A valine on one helix of the target, with an arginine and an aspartate nearby, offers a small hydrophobic foothold on a surface rich in charged side chains. The target is an Immunity protein 30 domain-containing protein from Bacillota, possibly a single domain of it, and the binder is a 71-residue minibinder. All structures and binding effects described here are predicted by computation, and none is measured in a laboratory.

Target sequence: MYNELDELLLEETTVDSWYDDGFSIAQDILNQFSNDDWQELSNEVLKKDLDWQKKLVYCLDNQVIEEELNIICKLILIDDEELFEMCIDALRAFDNELGHSFIKKNPQIVIEVEKKINITGNATKRVLEDFLRKFVIE

Starting binder: GALERAKRIAREQSARVAKFDDPRLQGKLDYVEFFVEFANDTPDPEERAKLLKKAMRGMKKLEKALKKAEQ

The predicted pose of the binder on its target:
């Protein structure tokens, strides 16, 4: 199933096409991922370009499972403001025991949010503030 | 225009989300509302268009989640 996901993410689509239909197809493929598929995705994700990575992260808050968190945690370290915002937005869907435990075990996430919150645009800042409210400020 | 359409869709989705006690739906709606609100307050047409594009992407993901919840 990894190869099918990779082919879909590499496909040249219009931006509207991805956000209308393409992302839902990718989520259906991800729902069929074996442990080997998740491991292959994990090994390959940082080798891909920003467009591929942004298309993927838009799909990673559907199942709310640890494999998604592991991929988001890799992508969040890439130095791109839009990708960072998308990663933090995806993490907001994990407001449960799994997500809280994961974020506590990965303090670099909160450190990066606090570092960037004062230098981002106002709309992005609002997403980051909501993240901190859910996972840091109870 | 695009801003008024976005505001209408956001109000519609808000009413539908209110029928569920679901933090995931609320979180997706919050994203939509953040970007519609900032677009409404942004006078520069190019920056407003960027904000509305992000709101629309949030609306697409929220719509899928709402349809699943309403089944």
């Amino acid at each position: 199933m990894y190869n099918e996901l990779d082919e879909l993410l590499l496909e040249e689509t219009t931006v509207d096409s991805w956000y209308d239909d393409g992302f839902s197809i990718a989520q259906d493929i991800l729902n069929q991922f074996s442990n080997d598929d998740w491991q292959e995705l994990s090994n390959e994700v940082l080798k891909k370009d920003l467009d591929w990575q942004k298309k993927l992260v838009y799909c990673l808050d559907n199942q709310v499972i640890e494999e998604e968190l592991n991929i988001i945690c890799k992508l969040i370290l890439i130095d791109d403001e839009e990708l960072f915002e998308m990663c933090i937005d995806a993490l907001r869907a994990f407001d449960n025991e799994l997500g809280h435990s994961f974020i506590k075990k990965n303090p670099q996430i909160v450190i990066e949010v606090e570092k960037k919150i004062n230098i981002t645009g106002n709309a992005t800042k609002r997403v980051l503030e909501d993240f901190l409210r859910k996972f840091v400020i109870e | 225009g695009a801003l008024e359409r976005a505001k209408r869709i956001a109000r519609e989705q808000s009413a539908r989300v209110a029928k569920f006690d679901d933090p995931r739906l609320q979180g997706k709606l919050d994203y939509v509302e953040f970007f519609v609100e900032f677009a409404n307050d942004t006078p520069d047409p190019e920056e407003r268009a960027k904000l509305l594009k992000k709101a629309m992407r949030g609306m697409k993901k929220l719509e899928k989640a709402l349809k699943k919840a309403e089944q």

That valine is Val127. In the starting model, binder helix 2 presents Tyr31, Phe34, Phe35 and Phe38 to it and its neighbors. Binder helix 3 runs past target Tyr19, Phe23 and Tyr58, with its basic side chains reaching acidic ones on the target. Each round alters the current lead, the best design so far, and is compared with it.

## Round 1: K54E

K54E is likely a major setback. Binder Lys54, on helix 3, forms a salt bridge with target Glu85, whereas the glutamate variant yields no reliable bound arrangement. The reversal presumably turns attraction into repulsion near target Glu82 and Glu85. The starting design remains the lead.

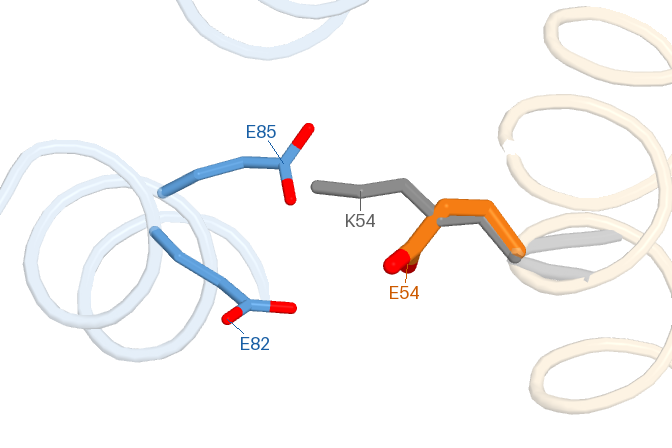
K54E, overlaid on the earlier pose, near target Glu82 and Glu85, with the old side chain gray, the new one orange and target residues blue. The close-ups each come from a single predicted structure, whose polar contacts are dashed; the description keeps to bonds found in a majority of the models.

## Round 2: R57L

If the binder is given R57L, it will likely bind the target no differently. On helix 3, leucine keeps the arginine's contact with target Tyr19 and its backbone hydrogen bond to Tyr58. The salt bridge to target Glu82 passes to binder Lys54, which may offset its loss here, while binder Lys64 loses a hydrogen bond to target Ser24. The lead is unchanged.

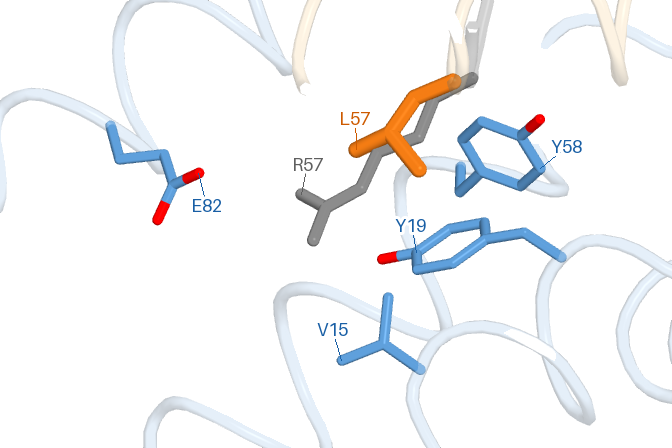
R57L with target Val15, Tyr19, Tyr58 and Glu82.

## Round 3: K28R+K64H

Where K28R+K64H is made, predicted affinity is preserved. Arg28, on binder helix 2, maintains the salt bridge to target Asp61. His64, on helix 3, still lies against target Phe23 and Ser24 but lacks the lysine's hydrogen bonds to Ser24 and Gln27. Those bonds may matter little, or the two replacements may offset each other. Neither is kept.

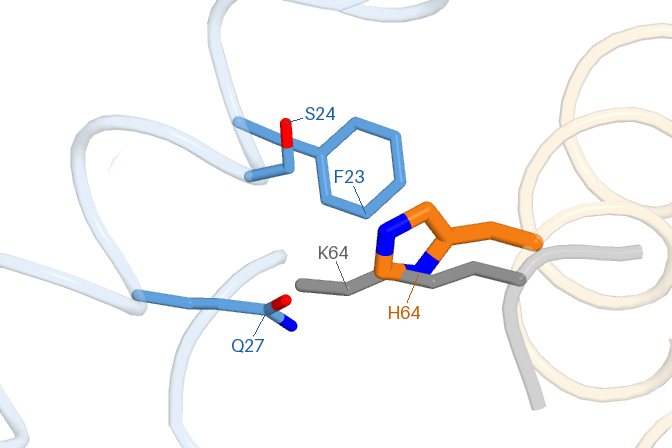
K64H with target Phe23, Ser24 and Gln27.

## Round 4: M56V

M56V leaves the computed affinity essentially unchanged. Neither methionine nor valine at this helix 3 position makes lasting contact with the target, which fits the neutral result. The lead keeps Met56.

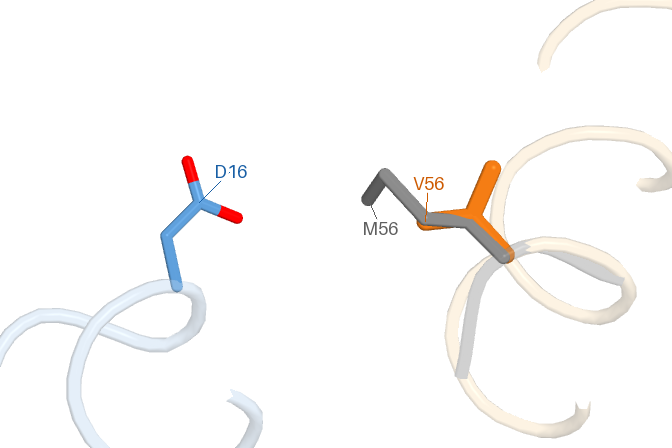
M56V with target Asp16.

## Round 5: K61R+K64D

K61R+K64D is likely a setback. Binder Arg61 retains the lysine's interactions with target Tyr58 and its salt bridge to Asp61, and also pairs with Asp89. Binder Asp64 touches only target Phe23, giving up Ser24 and Gln27.

New contacts elsewhere, including a hydrogen bond from binder Lys68 to target Gln27, do not rescue the design. An added negative charge may suit this acidic target poorly, but neither replacement is tested alone. The pair is discarded.

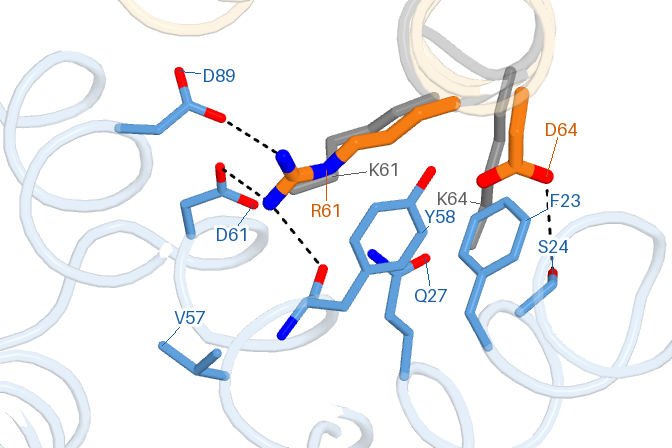
K61R+K64D with target Phe23, Ser24, Gln27, Tyr58, Asp61 and Asp89.

## Round 6: K28R+R57A

Given K28R+R57A, the binder will likely bind the target better. Binder Arg28 keeps the salt bridge to target Asp61 and adds a hydrogen bond to that residue's backbone. Binder Ala57 still touches target Tyr19 and makes the backbone hydrogen bond to Tyr58, while Lys54 again takes over the pairing with target Glu82.

The added bond is a plausible source of the gain. However, K28R was also part of the neutral pair in round 3, and neither replacement is isolated. This design becomes the current lead.

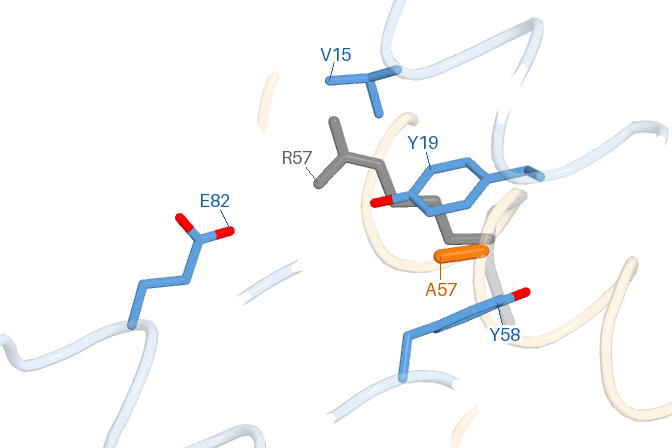
R57A with target Val15, Tyr19, Tyr58 and Glu82.

## Round 7: F34D

Where F34D is made, predicted affinity falls sharply. Binder Phe34, on helix 2, rests against target Arg126, Val127 and Asp130. Aspartate abandons this patch for a salt bridge with target Arg92, and binder Gly27 loses its backbone hydrogen bond to that arginine. The new ion pair appears to be a poor substitute for the ring's broad contact. Phe34 stays.

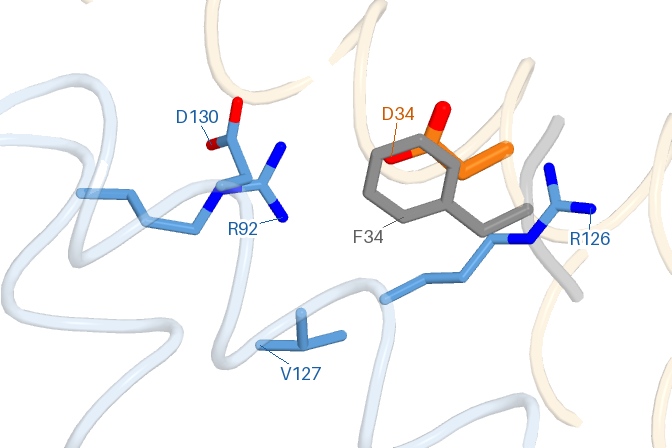
F34D with target Arg92, Arg126, Val127 and Asp130.

## Round 8: F34M

F34M greatly lowers the modelled affinity. Methionine reaches target Arg126 but not Val127 or Asp130, and binder Lys61 loses a backbone hydrogen bond to target Tyr58. Hydrophobic character alone seems insufficient, since a slender, flexible chain covers less of the patch than a flat ring. The lead is unchanged.

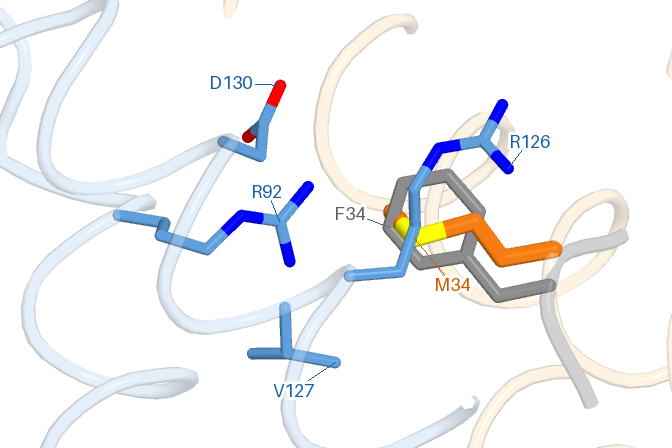
F34M with target Arg92, Arg126, Val127 and Asp130.

## Round 9: F35L

F35L is likely a major setback. Binder Phe35, on helix 2, sits against target Ala123 and Val127, whereas leucine only grazes Val127. Binder Leu51 now meets Ala123, but hydrogen bonds from binder Gly27 to target Arg92 and from binder Tyr31 to target Glu85 disappear. The smaller side chain probably underfills this nonpolar spot, and it is not kept.

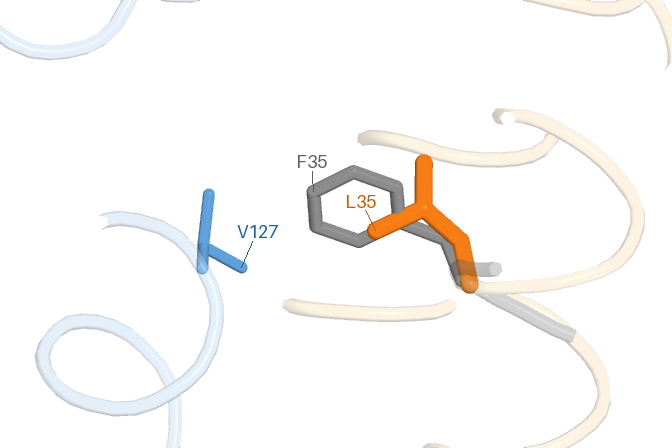
F35L with target Val127, the old binder overlaid on the new pose.

## Round 10: F35S+K53R

If the binder is given F35S+K53R, it will likely bind the target far worse. In the lead, Phe35 covers target Ala123 and Val127, and Lys53 on helix 3 touches target Val15. The variant has no dependable pose, so its contacts cannot be read. Round 9 makes the small, polar serine the likelier cause, although K53R is not tested separately. Both are dropped.

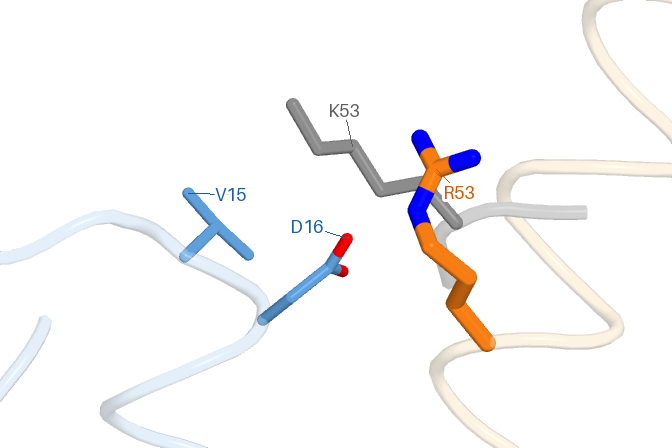
K53R with target Val15 and Asp16.

## Round 11: R24K+R28K

Where R24K+R28K is made, predicted affinity drops steeply. In the lead, both helix 2 arginines donate hydrogen bonds to the backbone of target Asp61, which lies in a loop. Binder Lys24 merely brushes target Val64, Lys28 keeps only the salt bridge, and binder Lys61 fits less closely against Asp61.

Charge is conserved, so the result suggests that arginine's reach and forked hydrogen-bonding head matter here. The share of each position is unresolved, and both arginines stay.

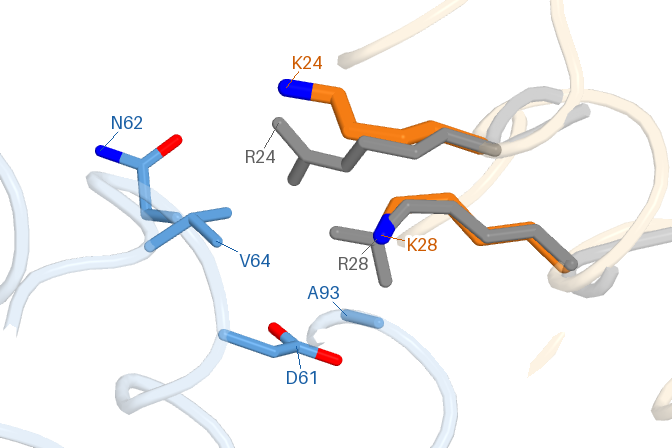
R24K+R28K with target Asp61, Asn62, Val64 and Ala93.

## Round 12: F34W

F34W raises the computed affinity. Tryptophan keeps the contacts with target Arg126, Val127 and Asp130 and extends to Arg92. Together with the aspartate and methionine variants, this suggests that the position rewards a broad aromatic face, able to cover both the valine and the aliphatic parts of nearby charged side chains. This design becomes the current lead.

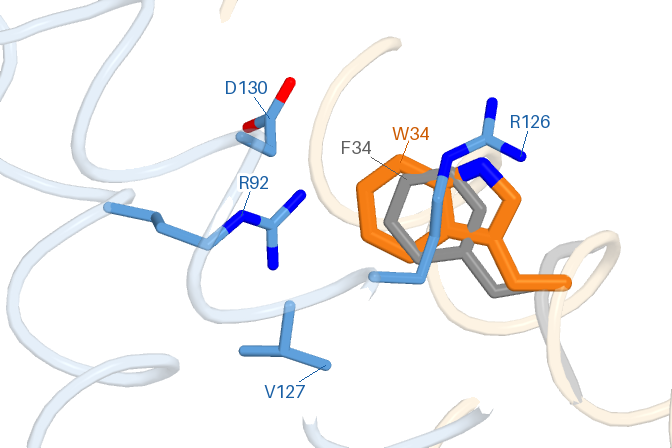
F34W with target Arg92, Arg126, Val127 and Asp130.

## Round 13: F38E+A57H

F38E+A57H is likely an improvement. Binder Phe38, on helix 2, lies against target Asn122, Ala123 and Arg126. Glutamate stays against the first two and hydrogen-bonds to their backbone at the start of a helix, where free amide groups suit a carboxylate. Binder Glu37 now pairs with Arg126, and His57 makes the same contacts as alanine.

Binder Trp34 trades target Arg92 for Ala123, and binder Tyr31 lets go of target Glu85. The gain cannot be assigned to either replacement, and both enter the current lead.

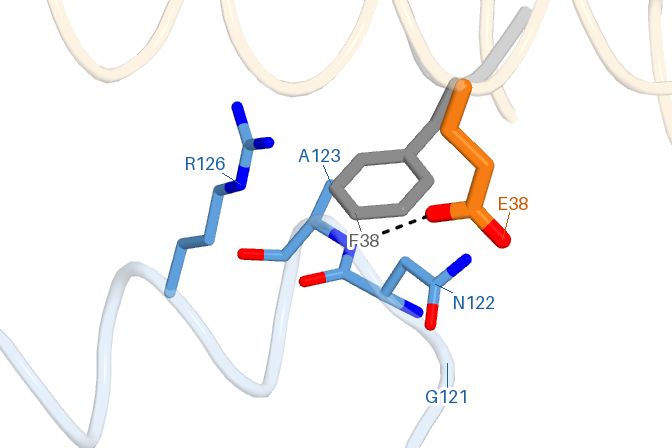
F38E with target Gly121, Asn122, Ala123 and Arg126.

## Round 14: E38V

Given E38V, the binder will likely bind the target about as well. Valine touches target Asn122 and Ala123 without hydrogen-bonding to them. Meanwhile, binder Tyr31 regains target Glu85, and Trp34 returns from target Ala123 to Arg92. The glutamate's hydrogen bonds therefore seem dispensable, or are balanced by these restored contacts. The lead keeps Glu38.

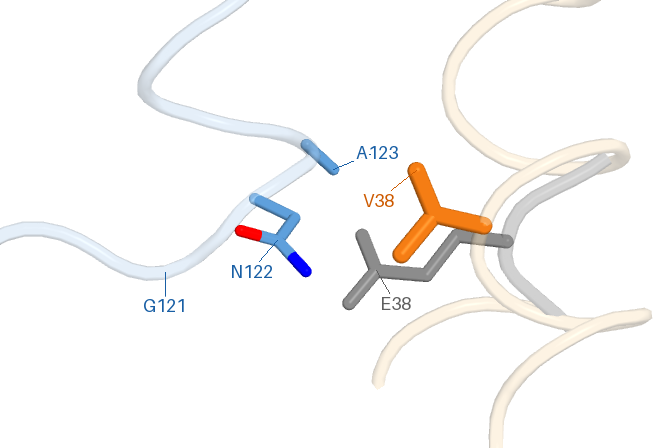
E38V with target Gly121, Asn122 and Ala123.

## Round 15: R28Y+K61P

Where R28Y+K61P is made, predicted affinity falls a long way. The binder adopts a different pose, with Tyr28 meeting target Lys134 and the Arg92 backbone, and Pro61 touching target Ala93. Both positions lose their salt bridges to target Asp61, and the hydrogen bonds from position 61 to target Tyr58 are gone. Proline may also distort helix 3, though the two effects cannot be separated. Neither replacement is kept.

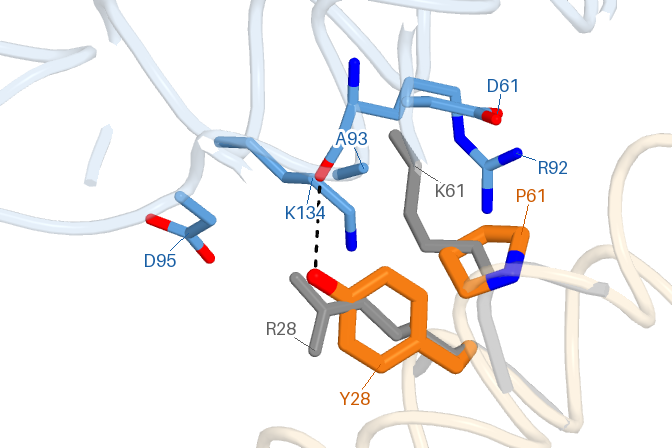
R28Y+K61P with target Asp61, Arg92, Ala93 and Lys134, the old binder overlaid on the new pose.

## Round 16: Y31E

Y31E greatly lowers the modelled affinity. Binder Tyr31, on helix 2, lies against target Asp89 and Val127. Glutamate instead forms salt bridges with target Arg92 and Arg126 and comes close to the like-charged Asp130. The pose shifts, and binder Gly27 and Arg28 lose their hydrogen bonds to target Arg92 and Asp61, respectively. As at position 34, new ion pairs appear unable to replace an aromatic ring. Tyr31 stays.

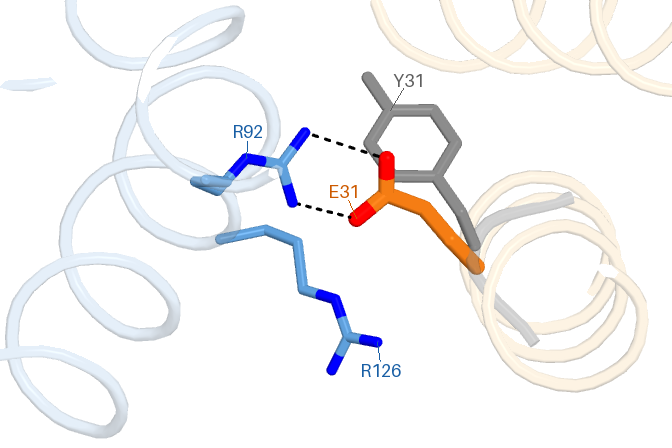
Y31E with target Arg92 and Arg126, the old binder overlaid on the new pose.

## The final design

The best design is the lead from round 13, which differs from the start by K28R+F34W+F38E+R57H. Its interface is modelled with confidence, and it is predicted to bind far better than the starting design.

Final binder: GALERAKRIAREQSARVAKFDDPRLQGRLDYVEWFVEEANDTPDPEERAKLLKKAMHGMKKLEKALKKAEQ

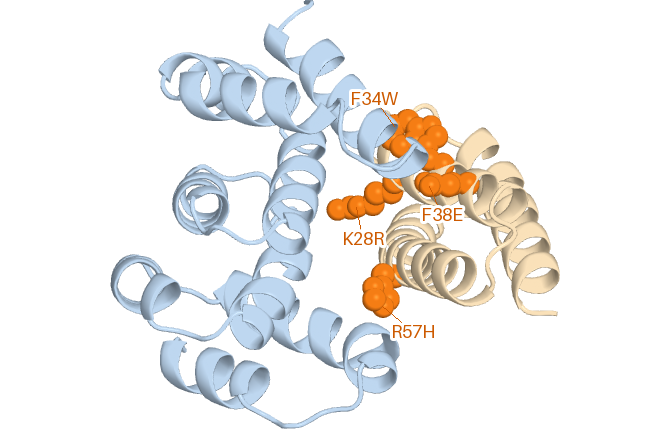
The final complex, with the target pale blue, the binder pale orange and side chains that differ from the start as orange spheres.

## What the target wants

The predictions favor an aromatic cluster on binder helix 2, covering the target surface around Ala123 and Val127: tyrosine at 31, tryptophan at 34 and phenylalanine at 35. They also favor positive charge toward the target's acidic residues, with arginines at binder positions 24 and 28 and lysine at 61 engaging the Asp61 loop, and lysine at 54 facing Glu85.

Other binder positions appear more tolerant. Position 38 accepts glutamate or valine, position 57 keeps its contacts with target Tyr19 and Tyr58 across varied side chains, and position 56 makes no lasting contact.

The predictions disfavor smaller or acidic replacements in the aromatic cluster, even those that gain salt bridges, as well as a charge reversal at 54 and an exchange of both loop-binding arginines for lysine. Proline at 61 and aspartate at 64 also warrant caution, although each is tested only alongside another replacement.